# Reading a nanobody interface, one substitution at a time

The target is uroporphyrin-III C-methyltransferase from Bacteroidales, or possibly one domain of it.

Target sequence: MKIQIKIKRVYDEPSESDGLRVLVDKFWPRGVKKIDLPYDIWAKGIVPSDVLRQTFHKDIPTRFDEFAKQYAQELRKSEGFHSFIQDLKTRNTDTLTLLYASRFPKTNHALVLQKEIERVLK

Starting nanobody, numbered sequentially along the chain: QVQLVESGGGLVQAGGSLRLACIASGRTFSIPSMAWFRQAPGKEREFVAAIFWANGNTYYGESVKGRFTISRDNAKNTVYLQMNRLKPEDTAVYFCAATNIFSTDVSDEDLYLFWGQGTQVTVSS

Predicted starting complex, target first:
Amino acid sequence: MKIQIKIKRVYDEPSESDGLRVLVDKFWPRGVKKIDLPYDIWAKGIVPSDVLRQTFHKDIPTRFDEFAKQYAQELRKSEGFHSFIQDLKTRNTDTLTLLYASRFPKTNHALVLQKEIERVLK
Amino acid sequence: QVQLVESGGGLVQAGGSLRLACIASGRTFSIPSMAWFRQAPGKEREFVAAIFWANGNTYYGESVKGRFTISRDNAKNTVYLQMNRLKPEDTAVYFCAATNIFSTDVSDEDLYLFWGQGTQVTVSS
């Protein structure tokens, strides 16, 4: 399975090269009207759990290694994540772009999700 | 921008069968799941069945499990509800629903953003 997995902020310019555009935040992004965000799927079933989000709150950037390990472990046991991967495998798409709102490009949950999707699709 | 149109409702004797259809149009590519709900007079709307569009996984309410079957035809953008061994208690307006929210909580009616107008099913004793 050769699907390119990208991440992109919801505030960045959309591109035709984005392929399937999937929002991976629990809440709708601030300052963006739904009509103004081009996206295909809002994947609430694969975002960090409420427990995990509450544990780290605003500390994800400063405790990123810790967060990433726990989120990856959560995804590996997640019915939602496994179902999302099955759904993705049945689609005829070359590129999946995960959309996120966080302003921290090196320490956000979409990076963890990208790596986990790539791992199960290799 | 998804439109849903139900058909196949009607009057049937207890023990009989009906097949409902729901034709989806518009941006159907982005729909991860579709569902059937029903509402009997004076009752809350009730989850009946759901199907994940791409992989075909199915889910059923307890009151219909074993009697109803949800299925899909991707070529026609159509979801079906086969209803067997119908009872008077199955009398309701049946609604087709769809969402572009991917979630495993498929029985929650708040998950669904697009709704049909409904089709009446009446089961006489």
């Amino acid at each position: 399975m050769k699907i390119q997995i990208k991440i992109k902020r919801v505030y960045d310019e959309p591109s035709e090269s984005d392929g399937l555009r999937v929002l991976v935040d629990k809440f709708w992004p601030r300052g963006v009207k739904k009509i103004d965000l081009p996206y295909d799927i809002w994947a609430k079933g694969i975002v960090p759990s409420d427990v995990l989000r509450q544990t780290f709150h605003k500390d994800i950037p400063t405790r990123f290694d810790e967060f990433a390990k726990q989120y990856a472990q959560e995804l590996r046991k997640s019915e939602g994540f496994h179902s999302f991967i099955q759904d993705l495998k049945t689609r005829n798409t070359d590129t999946l772009t995960l959309l996120y709102a966080s302003r921290f490009p090196k320490t956000n949950h979409a990076l963890v999700l990208q790596k986990e999707i790539e791992r199960v699709l290799k | 921008q998804v439109q849903l149109v139900e058909s196949g409702g009607g009057l049937v004797q207890a023990g009989g069968s009906l097949r409902l259809a729901c034709i989806a149009s518009g941006r159907t590519f982005s729909i991860p799941s579709m569902a059937w709900f029903r509402q009997a007079p004076g009752k809350e709307r009730e989850f009946v069945a759901a199907i994940f569009w791409a992989n075909g996984n199915t889910y059923y309410g307890e009151s219909v499990k074993g009697r109803f079957t949800i299925s899909r035809d991707n070529a026609k953008n159509t979801v079906y509800l086969q209803m067997n061994r119908l009872k008077p208690e199955d009398t309701a307006v049946y609604f087709c629903a769809a969402t572009n929210i991917f979630s495993t909580d498929v029985s929650d009616e708040d998950l669904y953003l697009f709704w049909g107008q409904g089709t009446q099913v009446t089961v006489s004793s």

Every structure and change in binding described here is computed, not measured.

## CDR1 and CDR2 contacts

Can you tell whether binding gets worse or better with S30H, in the nanobody's CDR1?

Prediction: Most likely neither. Serine rests against the target's D40. Histidine does too and adds a hydrogen bond to the target's R91, apparently for little net gain. The starting design remains the incumbent.

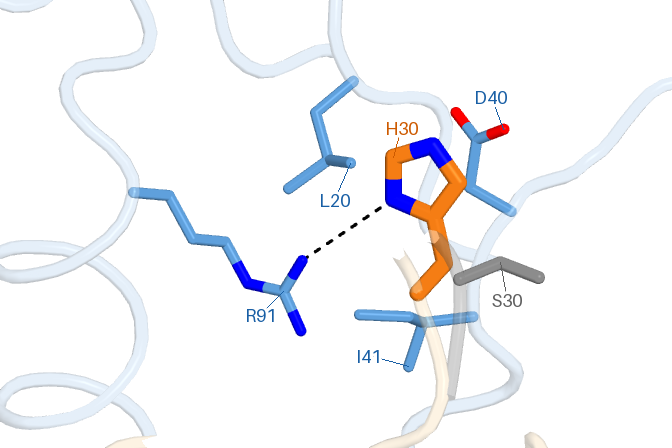
S30H beside target residues D40 and R91, with the old side chain gray, the new one orange and the target's residues blue. Each close-up shows one of several predicted models, with close polar atoms joined by dashes; the text counts only contacts that most of the models share.

Does A54Q, in CDR2, represent an improvement in binding?

Prediction: No; binding is about the same. Alanine touches D87 on a target helix. Glutamine keeps that contact and hydrogen-bonds to the neighbouring T90, but the bond may only repay the cost of ordering a flexible side chain. Alanine stays.

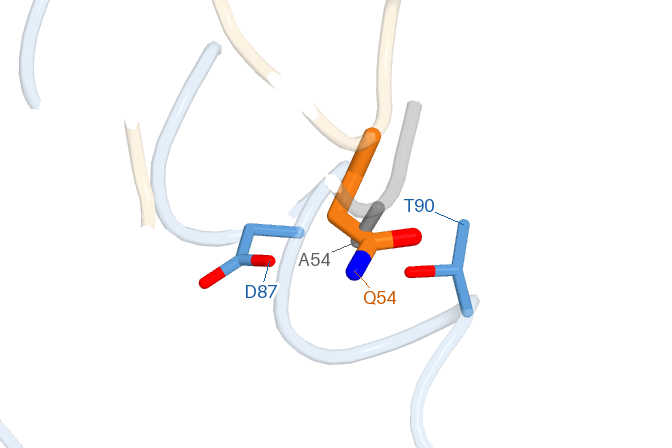
A54Q with target residues D87 and T90.

## CDR3 along the target's strand

Does F102L raise, lower or preserve binding?

Prediction: It lowers it. The nanobody's F102 forms backbone hydrogen bonds with the target's W42, K44 and G45, and nestles against A43, G80, S83 and F84. Leucine keeps the bonds, but packs only against F84 and D87. New CDR2 contacts with the target's E79, Q86 and T90 do not compensate, suggesting that the ring's fit matters more.

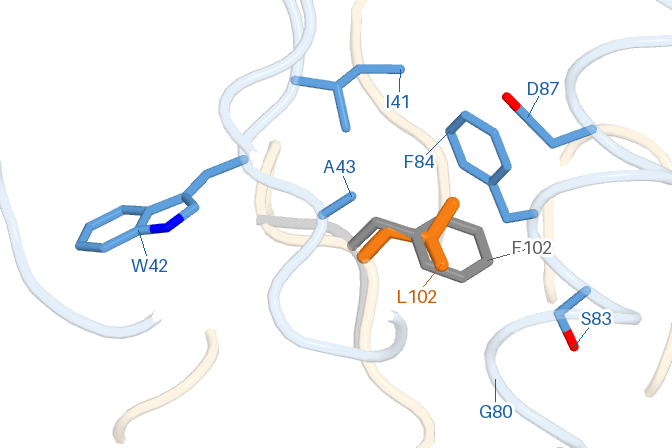
F102L with target residues including A43, G80, S83, F84 and D87.

Does binding get worse or better with I101L?

Prediction: Much worse, most likely. Isoleucine lies against the target's W42 and K44, whereas the leucine variant cannot be placed reliably. The two are isomers, so shape may be responsible: isoleucine branches next to the backbone, which favors an extended conformation. The incumbent stands.

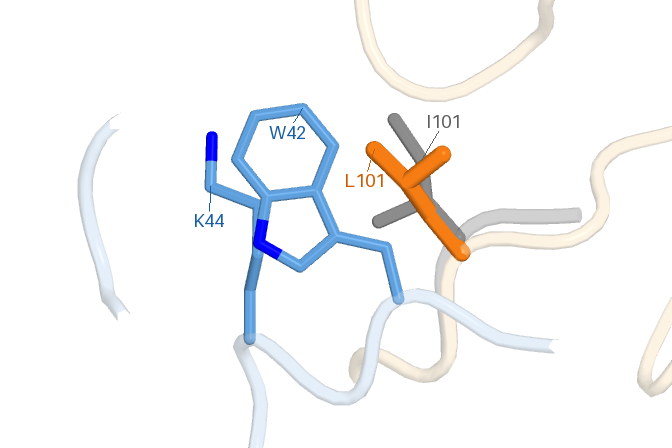
I101L with target residues W42 and K44.

Is F102Y an improvement?

Prediction: No, a regression. Tyrosine preserves the backbone bonds and the packing against the target's S83 and F84. It hydrogen-bonds to the backbone of G80, but no longer packs against that residue or A43. The hydroxyl probably disturbs a snug fit, and phenylalanine is retained.

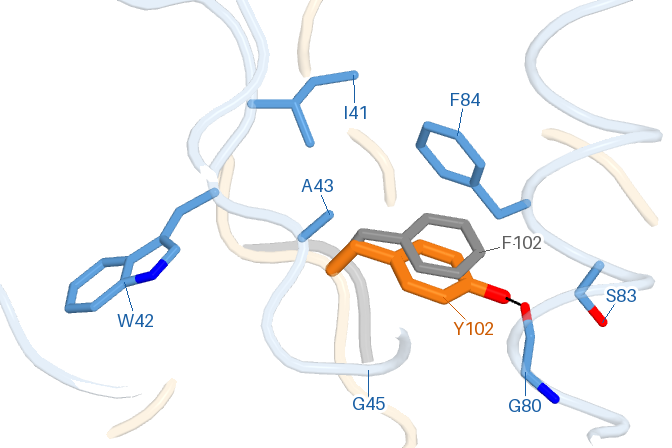
F102Y with target residues including A43, G80, S83 and F84.

## Positions 54 and 32

What does A54F do to binding: raise, lower or preserve it?

Prediction: It raises it. Where alanine touches only the target's D87, phenylalanine also reaches R91, and the nanobody's N55 gains a hydrogen bond to the backbone of the target's S83. Broader coverage of the helix may explain the gain. The A54F design becomes the incumbent.

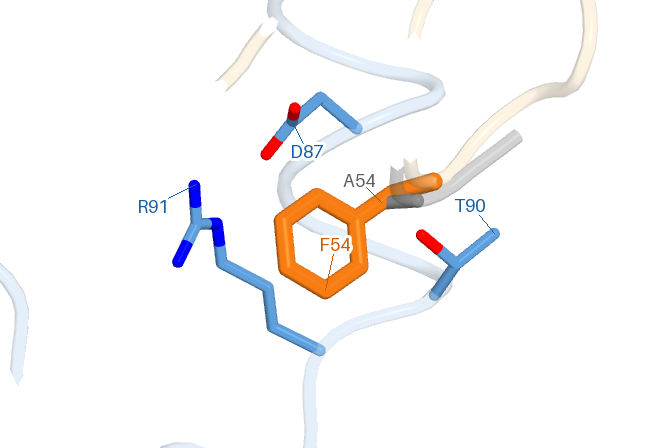
A54F with target residues D87, T90 and R91.

Can you tell whether P32V, in CDR1, makes binding worse or better?

Prediction: Better, most likely. Proline only grazes the target's D87, while valine settles against I41 on the strand. A compact hydrophobic side chain plausibly suits that nonpolar partner, and removing proline may also relax the loop. The incumbent now carries P32V/A54F.

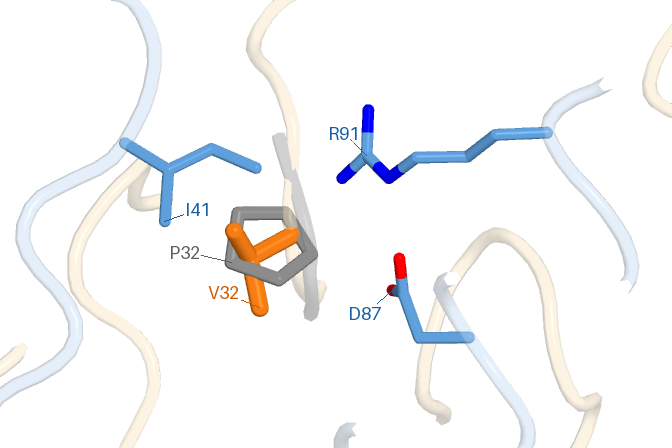
P32V with target residues I41, D87 and R91.

## Charged and polar side chains

Does I101R, in CDR3, improve binding?

Prediction: No, it is a large regression. Isoleucine's packing against the target's W42 and K44 gives way to a complex that cannot be modelled with confidence. Arginine lacks the branch near the backbone and could bring positive charge close to K44, though neither explanation can be checked without a dependable structure.

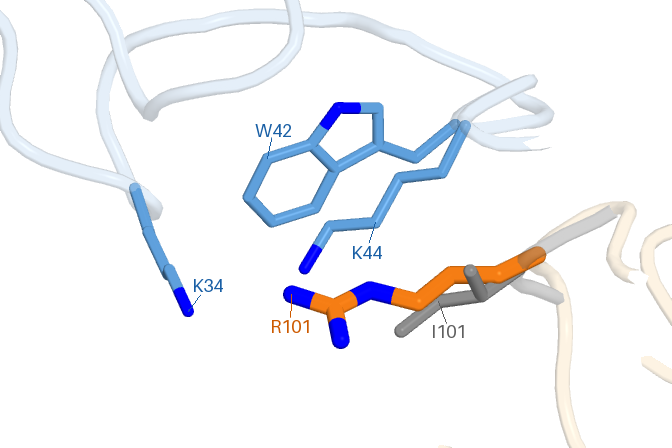
I101R laid onto the earlier design's pose, with target residues K34, W42 and K44.

Does R27K, in CDR1, raise, lower or preserve binding?

Prediction: It roughly preserves it. Arginine forms a salt bridge with the target's D40, and lysine supplies the same charge and the same bridge. The incumbent keeps arginine.

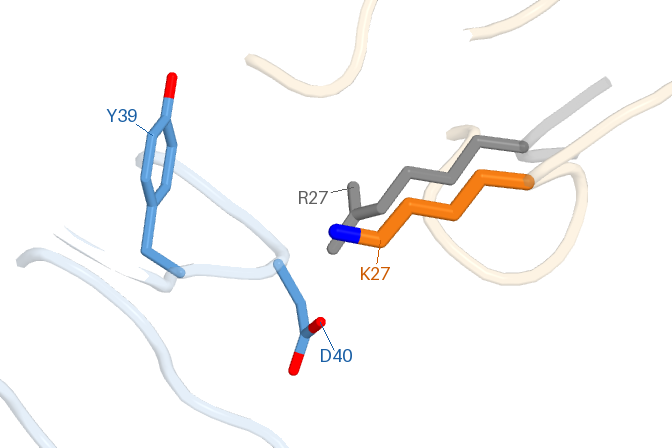
R27K with target residues Y39 and D40.

Is binding worse or better with F54N?

Prediction: Most likely neither. In the incumbent, phenylalanine lies against the target's D87 and R91, with a backbone-mediated hydrogen bond to T90. Asparagine touches D87 and T90 and hydrogen-bonds to D87. A well-placed polar contact can apparently stand in for the ring, although F54 stays.

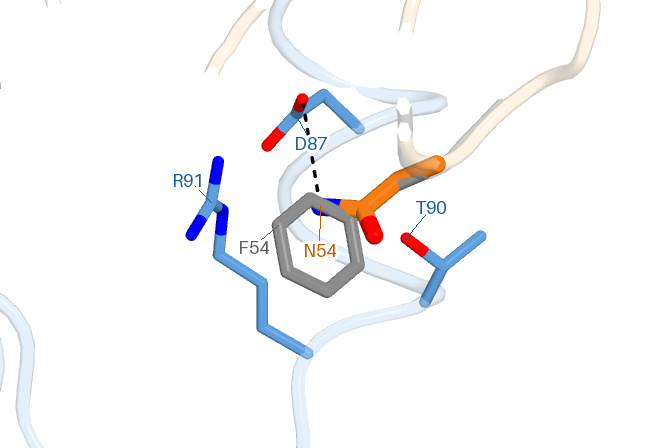
F54N with target residues D87, T90 and R91.

## CDR3 near the target's D40 and W42

Does N100L represent an improvement in binding?

Prediction: No, a severe regression. The incumbent's asparagine hydrogen-bonds through its side chain to the backbone of the target's D40, while its own backbone pairs with W42. Leucine is similar in size and keeps the pairing, but cannot make the side-chain bond. That bond probably helps anchor CDR3.

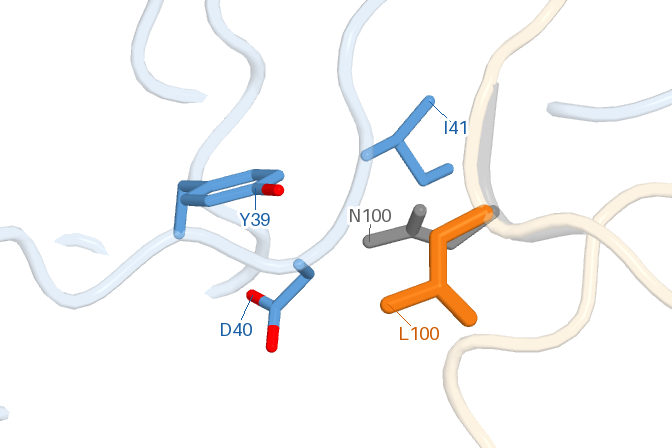
N100L with target residues Y39, D40 and I41.

Will I101Y raise, lower or preserve binding?

Prediction: It lowers it, though less drastically than leucine or arginine. Tyrosine retains contact with the target's W42 and K44 and adds a hydrogen bond to K34, so the contacts alone do not explain the loss. All three replacements lack isoleucine's branch next to the backbone, which may be what this position needs.

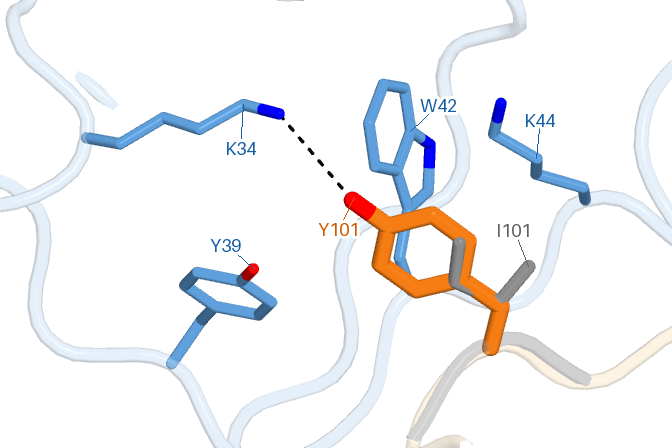
I101Y with target residues K34, Y39, W42 and K44.

## Along CDR1 and CDR2

Can you tell whether binding gets worse or better with R27N?

Prediction: Most likely neither. The salt bridge to the target's D40 disappears, and asparagine finds no lasting partner. Taken with the lysine trial, this suggests that the bridge contributes little, as is common for ion pairs exposed to water. R27 remains.

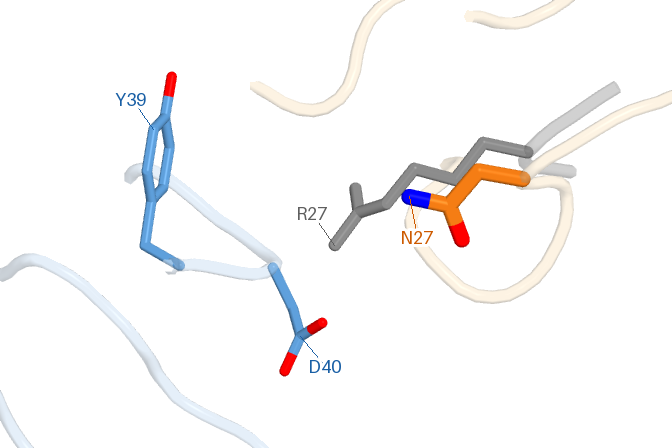
R27N with target residues Y39 and D40.

Is V32Y an improvement?

Prediction: No, a large regression. Tyrosine keeps valine's contact with the target's I41 and extends to D87. Meanwhile, the nanobody's F102 loses contact with the target's S83 and packs against G45. The bulky ring may crowd the interface and displace F102, so valine stays.

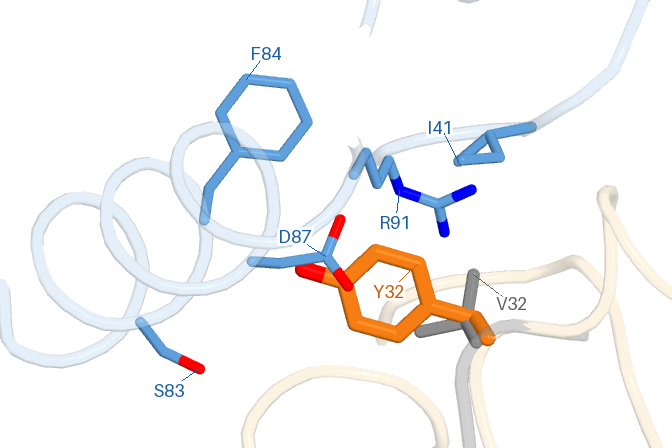
V32Y with target residues including I41, S83, F84 and D87.

Does F52Y, in CDR2, raise, lower or preserve binding?

Prediction: It raises it. Phenylalanine merely brushes the target's S83, and tyrosine makes no persistent target contact. Nearby, the nanobody's F54 leaves the target's R91 and gains S83 and Q86, while its N55 loses the bond to S83. The benefit may come from repositioning CDR2, but the contacts do not settle this. F52Y joins the incumbent.

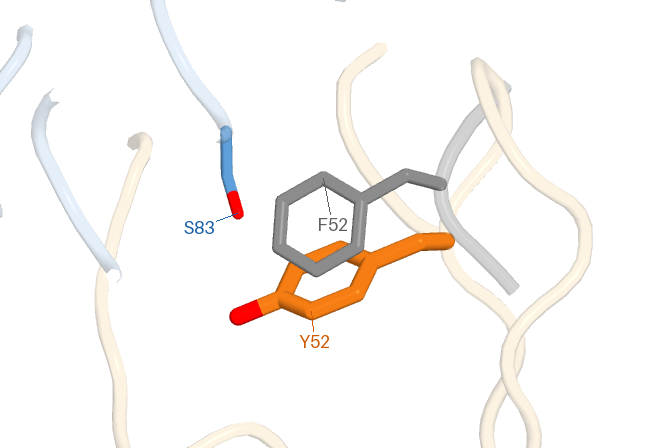
F52Y with target residue S83.

## The assembled interface

The best design carries P32V/F52Y/A54F. It is predicted to bind far better than the starting nanobody, with a confidently modelled interface.

Its sequence: QVQLVESGGGLVQAGGSLRLACIASGRTFSIVSMAWFRQAPGKEREFVAAIYWFNGNTYYGESVKGRFTISRDNAKNTVYLQMNRLKPEDTAVYFCAATNIFSTDVSDEDLYLFWGQGTQVTVSS

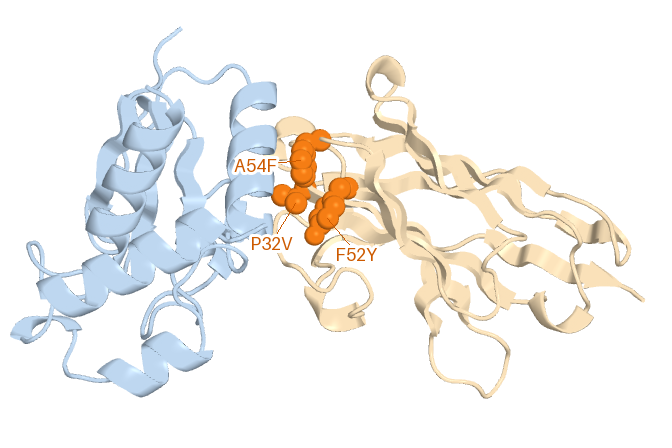
The whole final complex, with the target pale blue, the nanobody pale orange and the side chains that differ from the start as orange spheres.

## What this target wants from a binder

The predictions favor a CDR3 whose backbone pairs with the target's W42, K44 and G45, supported by three particular side chains. Nanobody position 100 favors asparagine, which bonds to the backbone of the target's D40. Position 101 favors isoleucine against the target's W42 and K44. Position 102 favors phenylalanine among the target's A43, G80, S83 and F84.

Around that core, the models prefer a compact valine at nanobody position 32, facing the target's I41, and tyrosine at 52, probably for an indirect effect. At 54, phenylalanine covers the target's S83, Q86 and D87, although asparagine performs comparably in the design where it is tried. Nanobody positions 27 and 30 tolerate the substitutions tested.

The predictions argue against leucine anywhere from nanobody position 100 to 102, arginine at 101, and tyrosine at 32, 101 or 102. They also show that an added hydrogen bond is no guarantee of a gain, and they generally favor preserving the fit of CDR3 over collecting new contacts.